Engineer: The target is an archaeal LexA repressor DNA-binding domain-containing protein.

Target sequence: MDREDKLKEKAREVIENGDRPSARLLAEKMGWSKADIHRCLNILERRGEIKSYRKEVMKGEKMRMIGLNR

Starting binder: MDELEALIAGLSDPKKRELFREMYKVYKSAGEGEIPILDEVEWLLVDKEFNEDLEEDIREVARRLAKAVRKKRKKLKKKKKKR

A model of the two together, with the target as the first chain:
């Protein structure tokens, strides 16, 4: 299983546990750097395996949220 | 002029230029009490670095500033732990 697949499976686990996956939460759970998370999310999104969006969390600051495609 | 400050001043998008100037000020003035703020700034910058919808000059400045913020945050964390 490549790194991107491991990240996708962790996102699925987060959703199944009733949480909302974000880049920050996934970095915490994987123990990955901020850059590695975003790089792998970009790859998954290019592959059509996820869809991501930015959600405002404070004063015009946005957080990258992840939704799984099938 | 600092290389980072010069890169920020050269940005084509005035809203991003102003935003990065504010982040740069936070980076320069931060002490040990602002380690969580530096972590937040680093998250915002790395997000921009990897946002493929943003122009390349913005992404490159985000990359360089994020690297600088990360180095300072880690140095401050080491100093705090030694005390």
């Amino acid at each position: 299983m490549d790194r991107e697949d491991k990240l996708k499976e962790k996102a699925r686990e987060v959703i199944e546990n009733g949480d909302r996956p974000s880049a920050r939460l996934l970095a915490e759970k994987m123990g990955w750097s901020k850059a590695d998370i975003h790089r792998c999310l970009n790859i998954l999104e290019r592959r059509g395996e996820i869809k991501s969006y930015r959600k405002e969390v404070m004063k015009g600051e946005k957080m990258r949220m992840i939704g799984l495609n099938r | 002029m600092d290389e980072l400050e010069a890169l920020i001043a050269g940005l084509s998008d005035p809203k991003k230029r102003e935003l990065f100037r504010e982040m740069y000020k936070v980076y320069k003035s931060a002490g040990e009490g602002e380690i969580p703020i530096l972590d937040e700034v680093e998250w915002l910058l790395v997000d921009k670095e990897f946002n493929e919808d943003l122009e390349e000059d913005i992404r490159e400045v985000a990359r360089r500033l994020a690297k600088a913020v990360r180095k300072k945050r880690k140095k401050l964390k080491k100093k705090k732990k030694k005390r």

Analyst: Every structure and binding outcome here is predicted, not measured.

Engineer: What does E40G do to the starting binder?

Analyst: Predicted binding is much weaker. Binder E40, in helix 3, forms a salt bridge with target R24 while sitting near the like charge of target E61. With glycine, no reliable binding pose emerges. Losing the bridge may contribute, as may glycine's tendency to loosen helices.

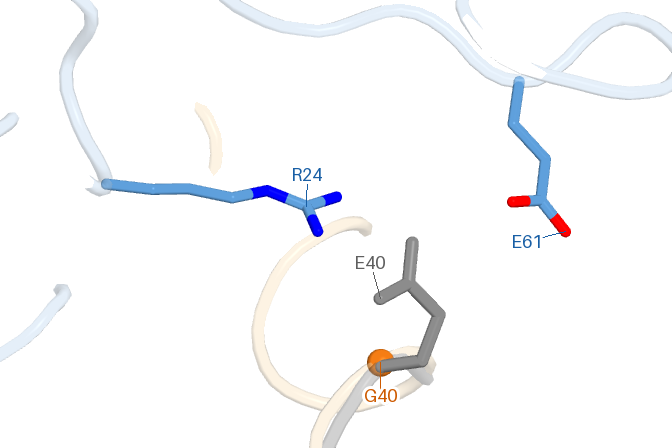
E40G is overlaid on the earlier pose, with the old side chain gray, the new residue orange and target R24 and E61 blue. Here and below, any dashes link polar atoms that lie close in one sampled model; the text goes by what most predictions agree on, which may be fewer bonds.

Engineer: And D47L, further along that helix?

Analyst: Computed binding goes down. Binder D47 rests against target H38 and pairs with target R54. Leucine touches target R54 and K62, and binder V46 picks up H38, but these contacts apparently cannot replace the salt bridge.

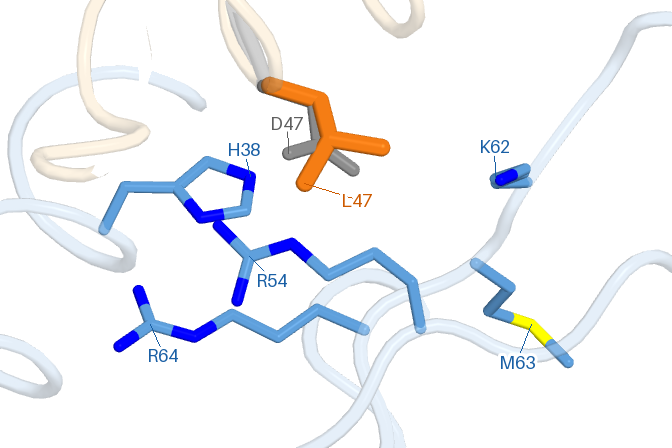
D47L is shown among target H38, R54, K62, M63 and R64.

Engineer: How does F20L+V46I+E52P fare?

Analyst: It is a far poorer predicted binder, with no dependable placement. Beforehand, binder F20 in helix 2 has no steady target contact, V46 leans on target K34, and loop residue E52 bridges to target R46. Proline removes that charge, though the three effects cannot be separated.

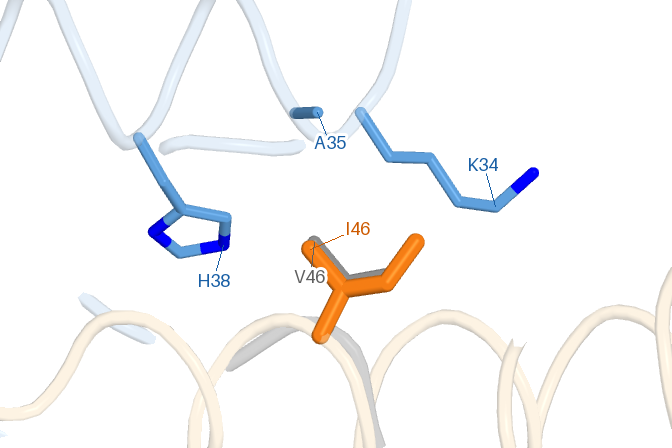
V46I appears beside target K34, A35 and H38.

Engineer: What about E42N?

Analyst: It is predicted to weaken binding sharply. Binder E42, in helix 3, lies against target K34 and forms a salt bridge with it. Asparagine is shorter and neutral, which may be why the variant finds no convincing pose.

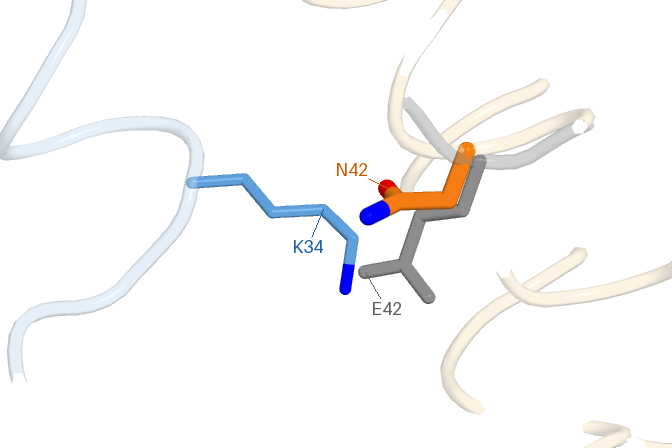
E42N is laid onto the earlier pose near target K34.

Engineer: What happens with F50M?

Analyst: Computed binding falls steeply. Binder F50, late in helix 3, nestles against target A35, H38 and R39, with a backbone hydrogen bond to target N42. The methionine variant cannot be placed confidently, suggesting that a flexible chain is a poor substitute for the broad ring.

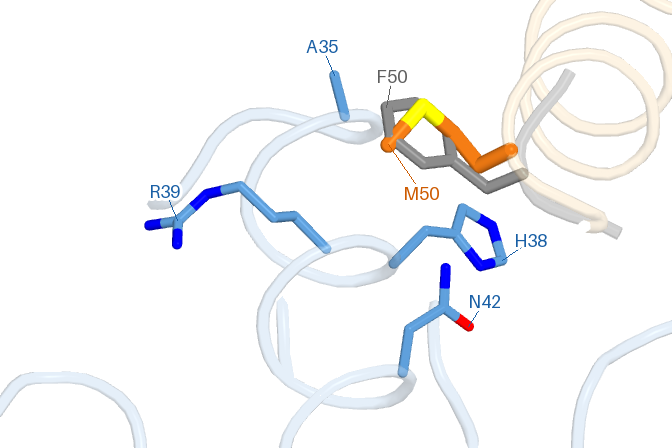
F50M is shown with target A35, H38, R39 and N42.

Engineer: And I37R+V46I+K71A?

Analyst: Predicted binding is stronger, and this becomes the running best. Binder I46 touches target K34 just as valine does. Binder positions 37 in helix 3 and 71 in helix 4 have no steady target contact before or after. The contacts don't explain the gain, and no single mutation can take the credit.

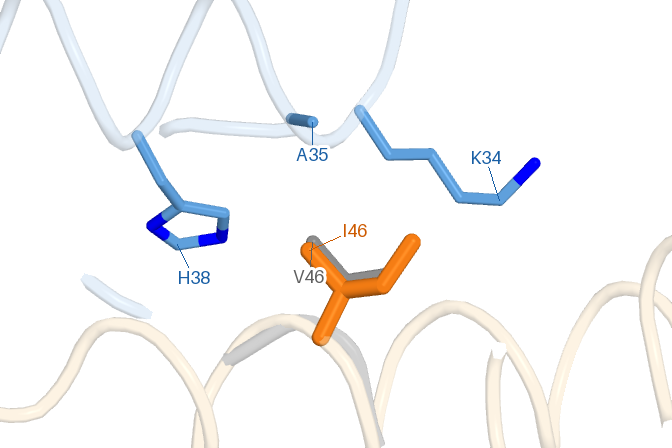
V46I is drawn with target K34, A35 and H38.

Engineer: What does E40G do on this new background?

Analyst: Computed binding goes down, so E40 stays. Glycine gives up the bridge to target R24 and only grazes R24 and E61. Binder D39 gains a bridge to R24 and binder W43 reaches target H38 and M63, while binder N51 stops resting on target R54. The new contacts seem insufficient to compensate.

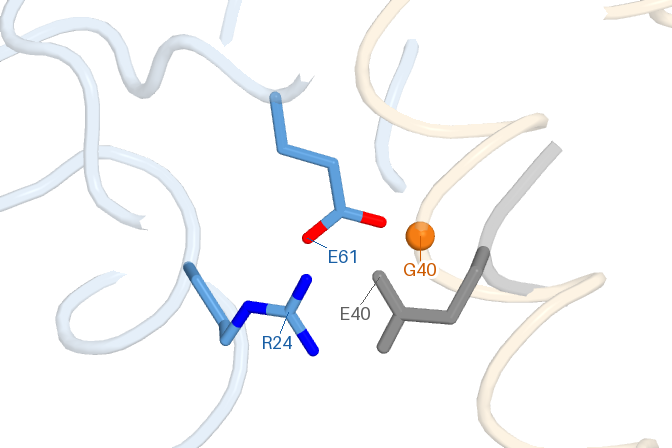
E40G appears with target R24 and E61.

Engineer: How about L44G?

Analyst: It is a better predicted binder and becomes the running best. Binder L44, in helix 3, presses against target E61, whereas glycine just brushes target K62. Binder L19, M23 and R37 now meet target G60, E61 and M58, respectively. The like-charge encounter between binder E40 and target E61 disappears, as does binder N51's packing against target R54. Removing bulk plausibly lets helix 2 settle closer.

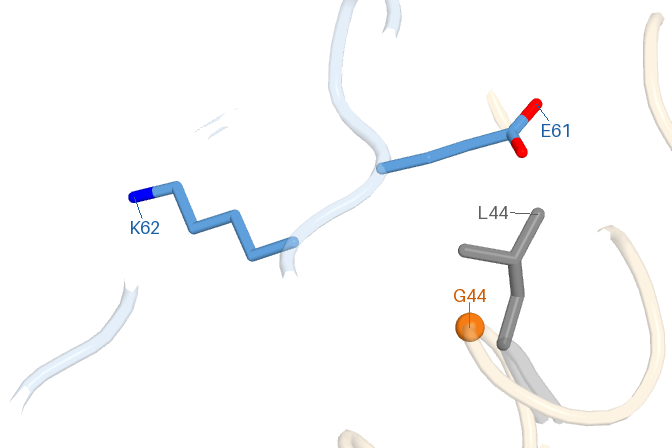
L44G is shown beside target E61 and K62.

Engineer: What comes of adding E40R+E42F+K48E?

Analyst: Predicted binding is far weaker, and the pose becomes uncertain. In the running best, binder E40 only skims target R24 and E61, E42 pairs with target K34, and K48 hydrogen-bonds to the backbone of target G60. Losing E42's charge is a suspect, but two charge reversals accompany it.

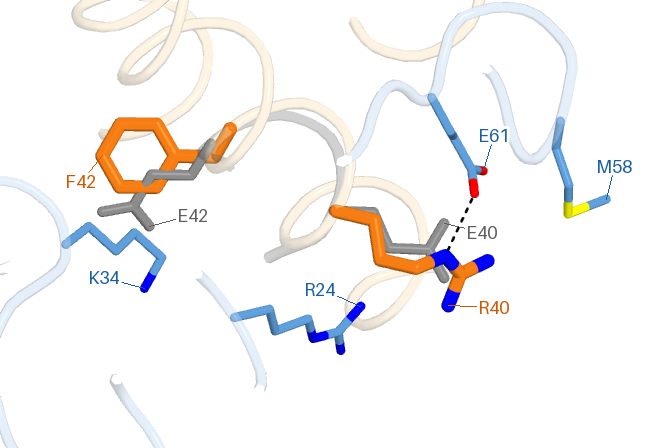
E40R and E42F are drawn with target R24, K34, M58 and E61.

Engineer: And the round with D39Q?

Analyst: Computed binding drops a long way. Binder D39, in helix 3, bridges to both target R24 and K34, while neutral glutamine offers only a hydrogen bond to K34. Binder M23, R37 and W43 lose target E61, M58 and M63, respectively, and binder E40 again approaches E61's like charge. The double bridge may therefore help position the wider interface.

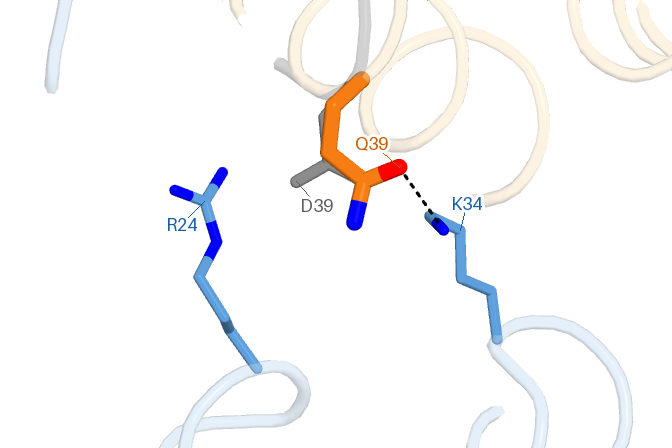
D39Q appears alongside target R24 and K34.

Engineer: Where does D47Y lead?

Analyst: It is predicted to weaken binding. Tyrosine keeps aspartate's packing against target H38 and R54 and adds target M63 and R64, while binder W43 gains H38. However, the R54 salt bridge goes, along with binder K48's hydrogen bond to target G60. As with leucine, extra surface seems worth less than the charge.

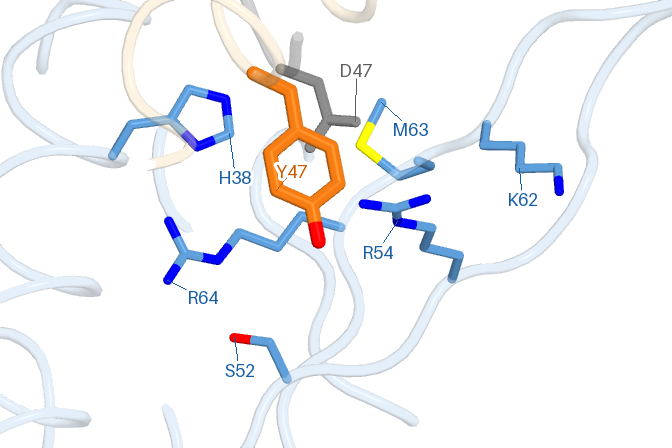
D47Y is shown among target H38, R54, K62, M63 and R64.

Engineer: What about L19V+D39E+I46E?

Analyst: That makes a much poorer predicted binder. Binder V19 lacks leucine's contact with target G60, although E39 keeps both bridges to target R24 and K34. Binder E46 still touches K34, but both it and binder D47 lose target H38. Reduced packing could be responsible, though no mutation is isolated.

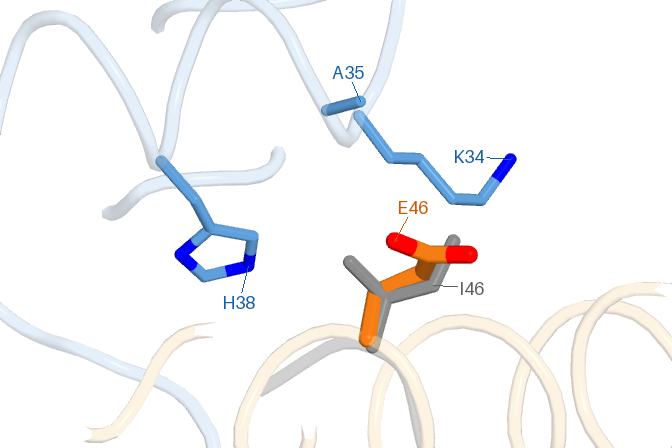
I46E is drawn near target K34, A35 and H38.

Engineer: How does E18L+D47S+N51Q compare?

Analyst: Predicted binding is much weaker, with no trustworthy pose. Binder E18 in helix 2 has no steady target contact to lose, and loop residue N51 hardly reaches target R54. Binder D47 lies against target H38 and bridges to R54, making serine the likeliest cause, though an unproven one.

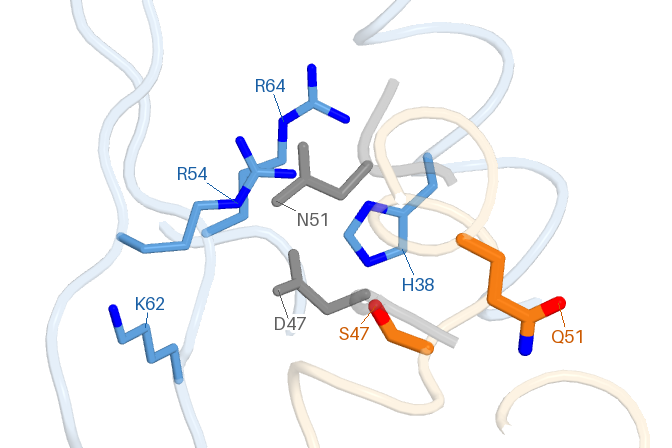
D47S and N51Q are overlaid on the earlier pose with target H38, R54, K62 and R64.

Engineer: And D47E?

Analyst: Computed binding goes up, and the mutation joins the running best. Glutamate preserves the packing against target H38 and R54 and the R54 salt bridge, and also reaches target K62. Its extra length apparently adds contact without sacrificing the charge that leucine, tyrosine and serine lack.

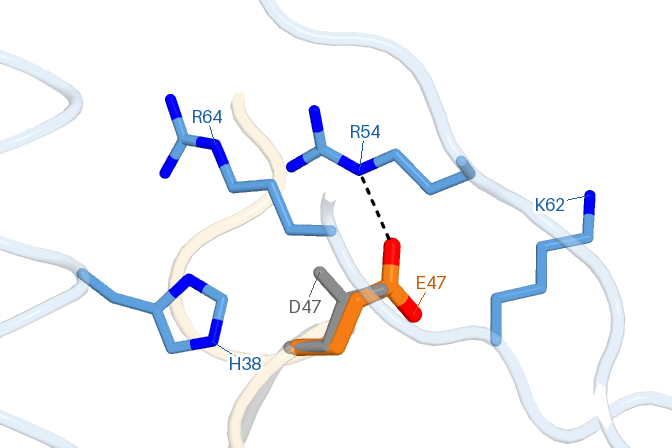
D47E appears with target H38, R54, K62 and R64.

Engineer: What does E42M+F50W+N51W do?

Analyst: It is predicted to weaken binding greatly, leaving no reliable pose. Methionine cannot reproduce binder E42's bridge to target K34. Tryptophans replace binder F50, seated against target A35, H38 and R39, and binder N51, which grazes target R54. Lost charge, crowding or both could be at work.

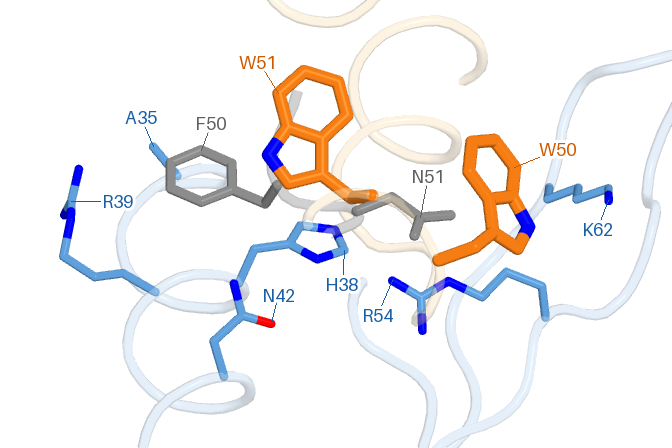
F50W and N51W are laid onto the earlier pose near target A35, H38, R39, N42 and R54.

Engineer: How does E42G fare?

Analyst: Computed binding goes far down. Glycine has no side chain to take over binder E42's packing and salt bridge with target K34, and the variant has no clear placement. Every replacement tried here removes the acid and fares badly, suggesting this pairing matters, though glycine may also destabilize the helix.

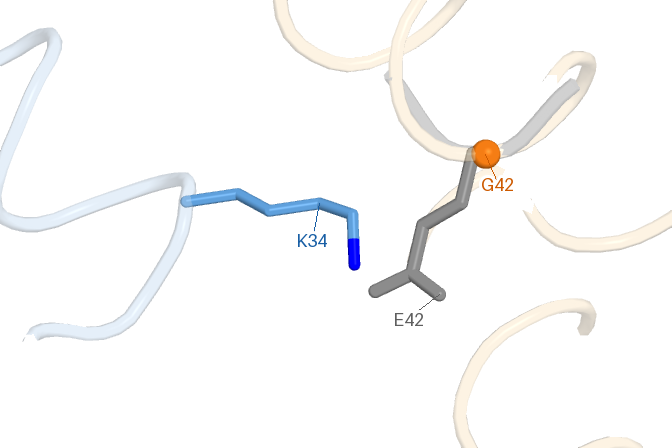
E42G is overlaid on the earlier pose beside target K34.

Engineer: Which design comes out best overall?

Analyst: The one carrying I37R+L44G+V46I+D47E+K71A. Its predicted binding is much stronger than the starting binder's, and its interface is modelled confidently.

Final binder: MDELEALIAGLSDPKKRELFREMYKVYKSAGEGEIPRLDEVEWGLIEKEFNEDLEEDIREVARRLAKAVRAKRKKLKKKKKKR

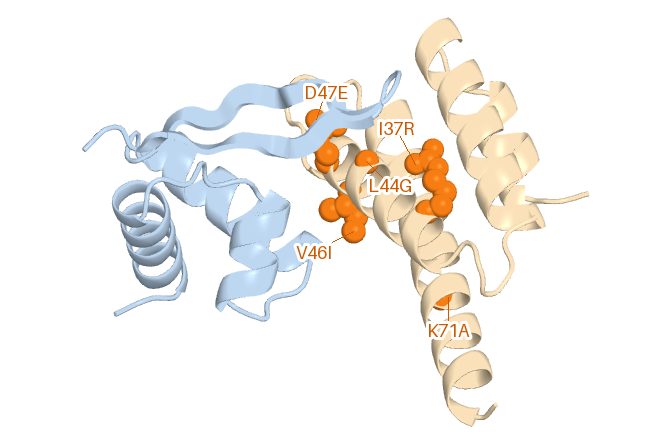
The whole final complex shows the target in pale blue, the binder in pale orange and side chains that differ from the start as orange spheres.

Engineer: So what does this target want from a binder?

Analyst: The predictions favor acids facing its basic residues, mostly from helix 3. Binder D39 pairs with target R24 and K34, E42 with target K34, and E47 with target R54, where glutamate outperforms aspartate. In the following loop, binder E52 pairs with target R46.

Hydrophobic side chains sit between those charges. Binder F50 covers target A35, H38 and R39, and binder I46 meets target K34 and H38. Binder W43, never varied, spans target A23, R24, A27, K34 and M63.

Near target M58 to K62, the predictions favor glycine over leucine at binder position 44, apparently making room for binder L19, M23 and R37. In the final design R37 also bridges to target E61, and binder K48 hydrogen-bonds to target G60's backbone.

On the binder, they disfavor removing the acids at 39, 42 or 47, replacing F50 with methionine, and putting glycine at 40 or 42.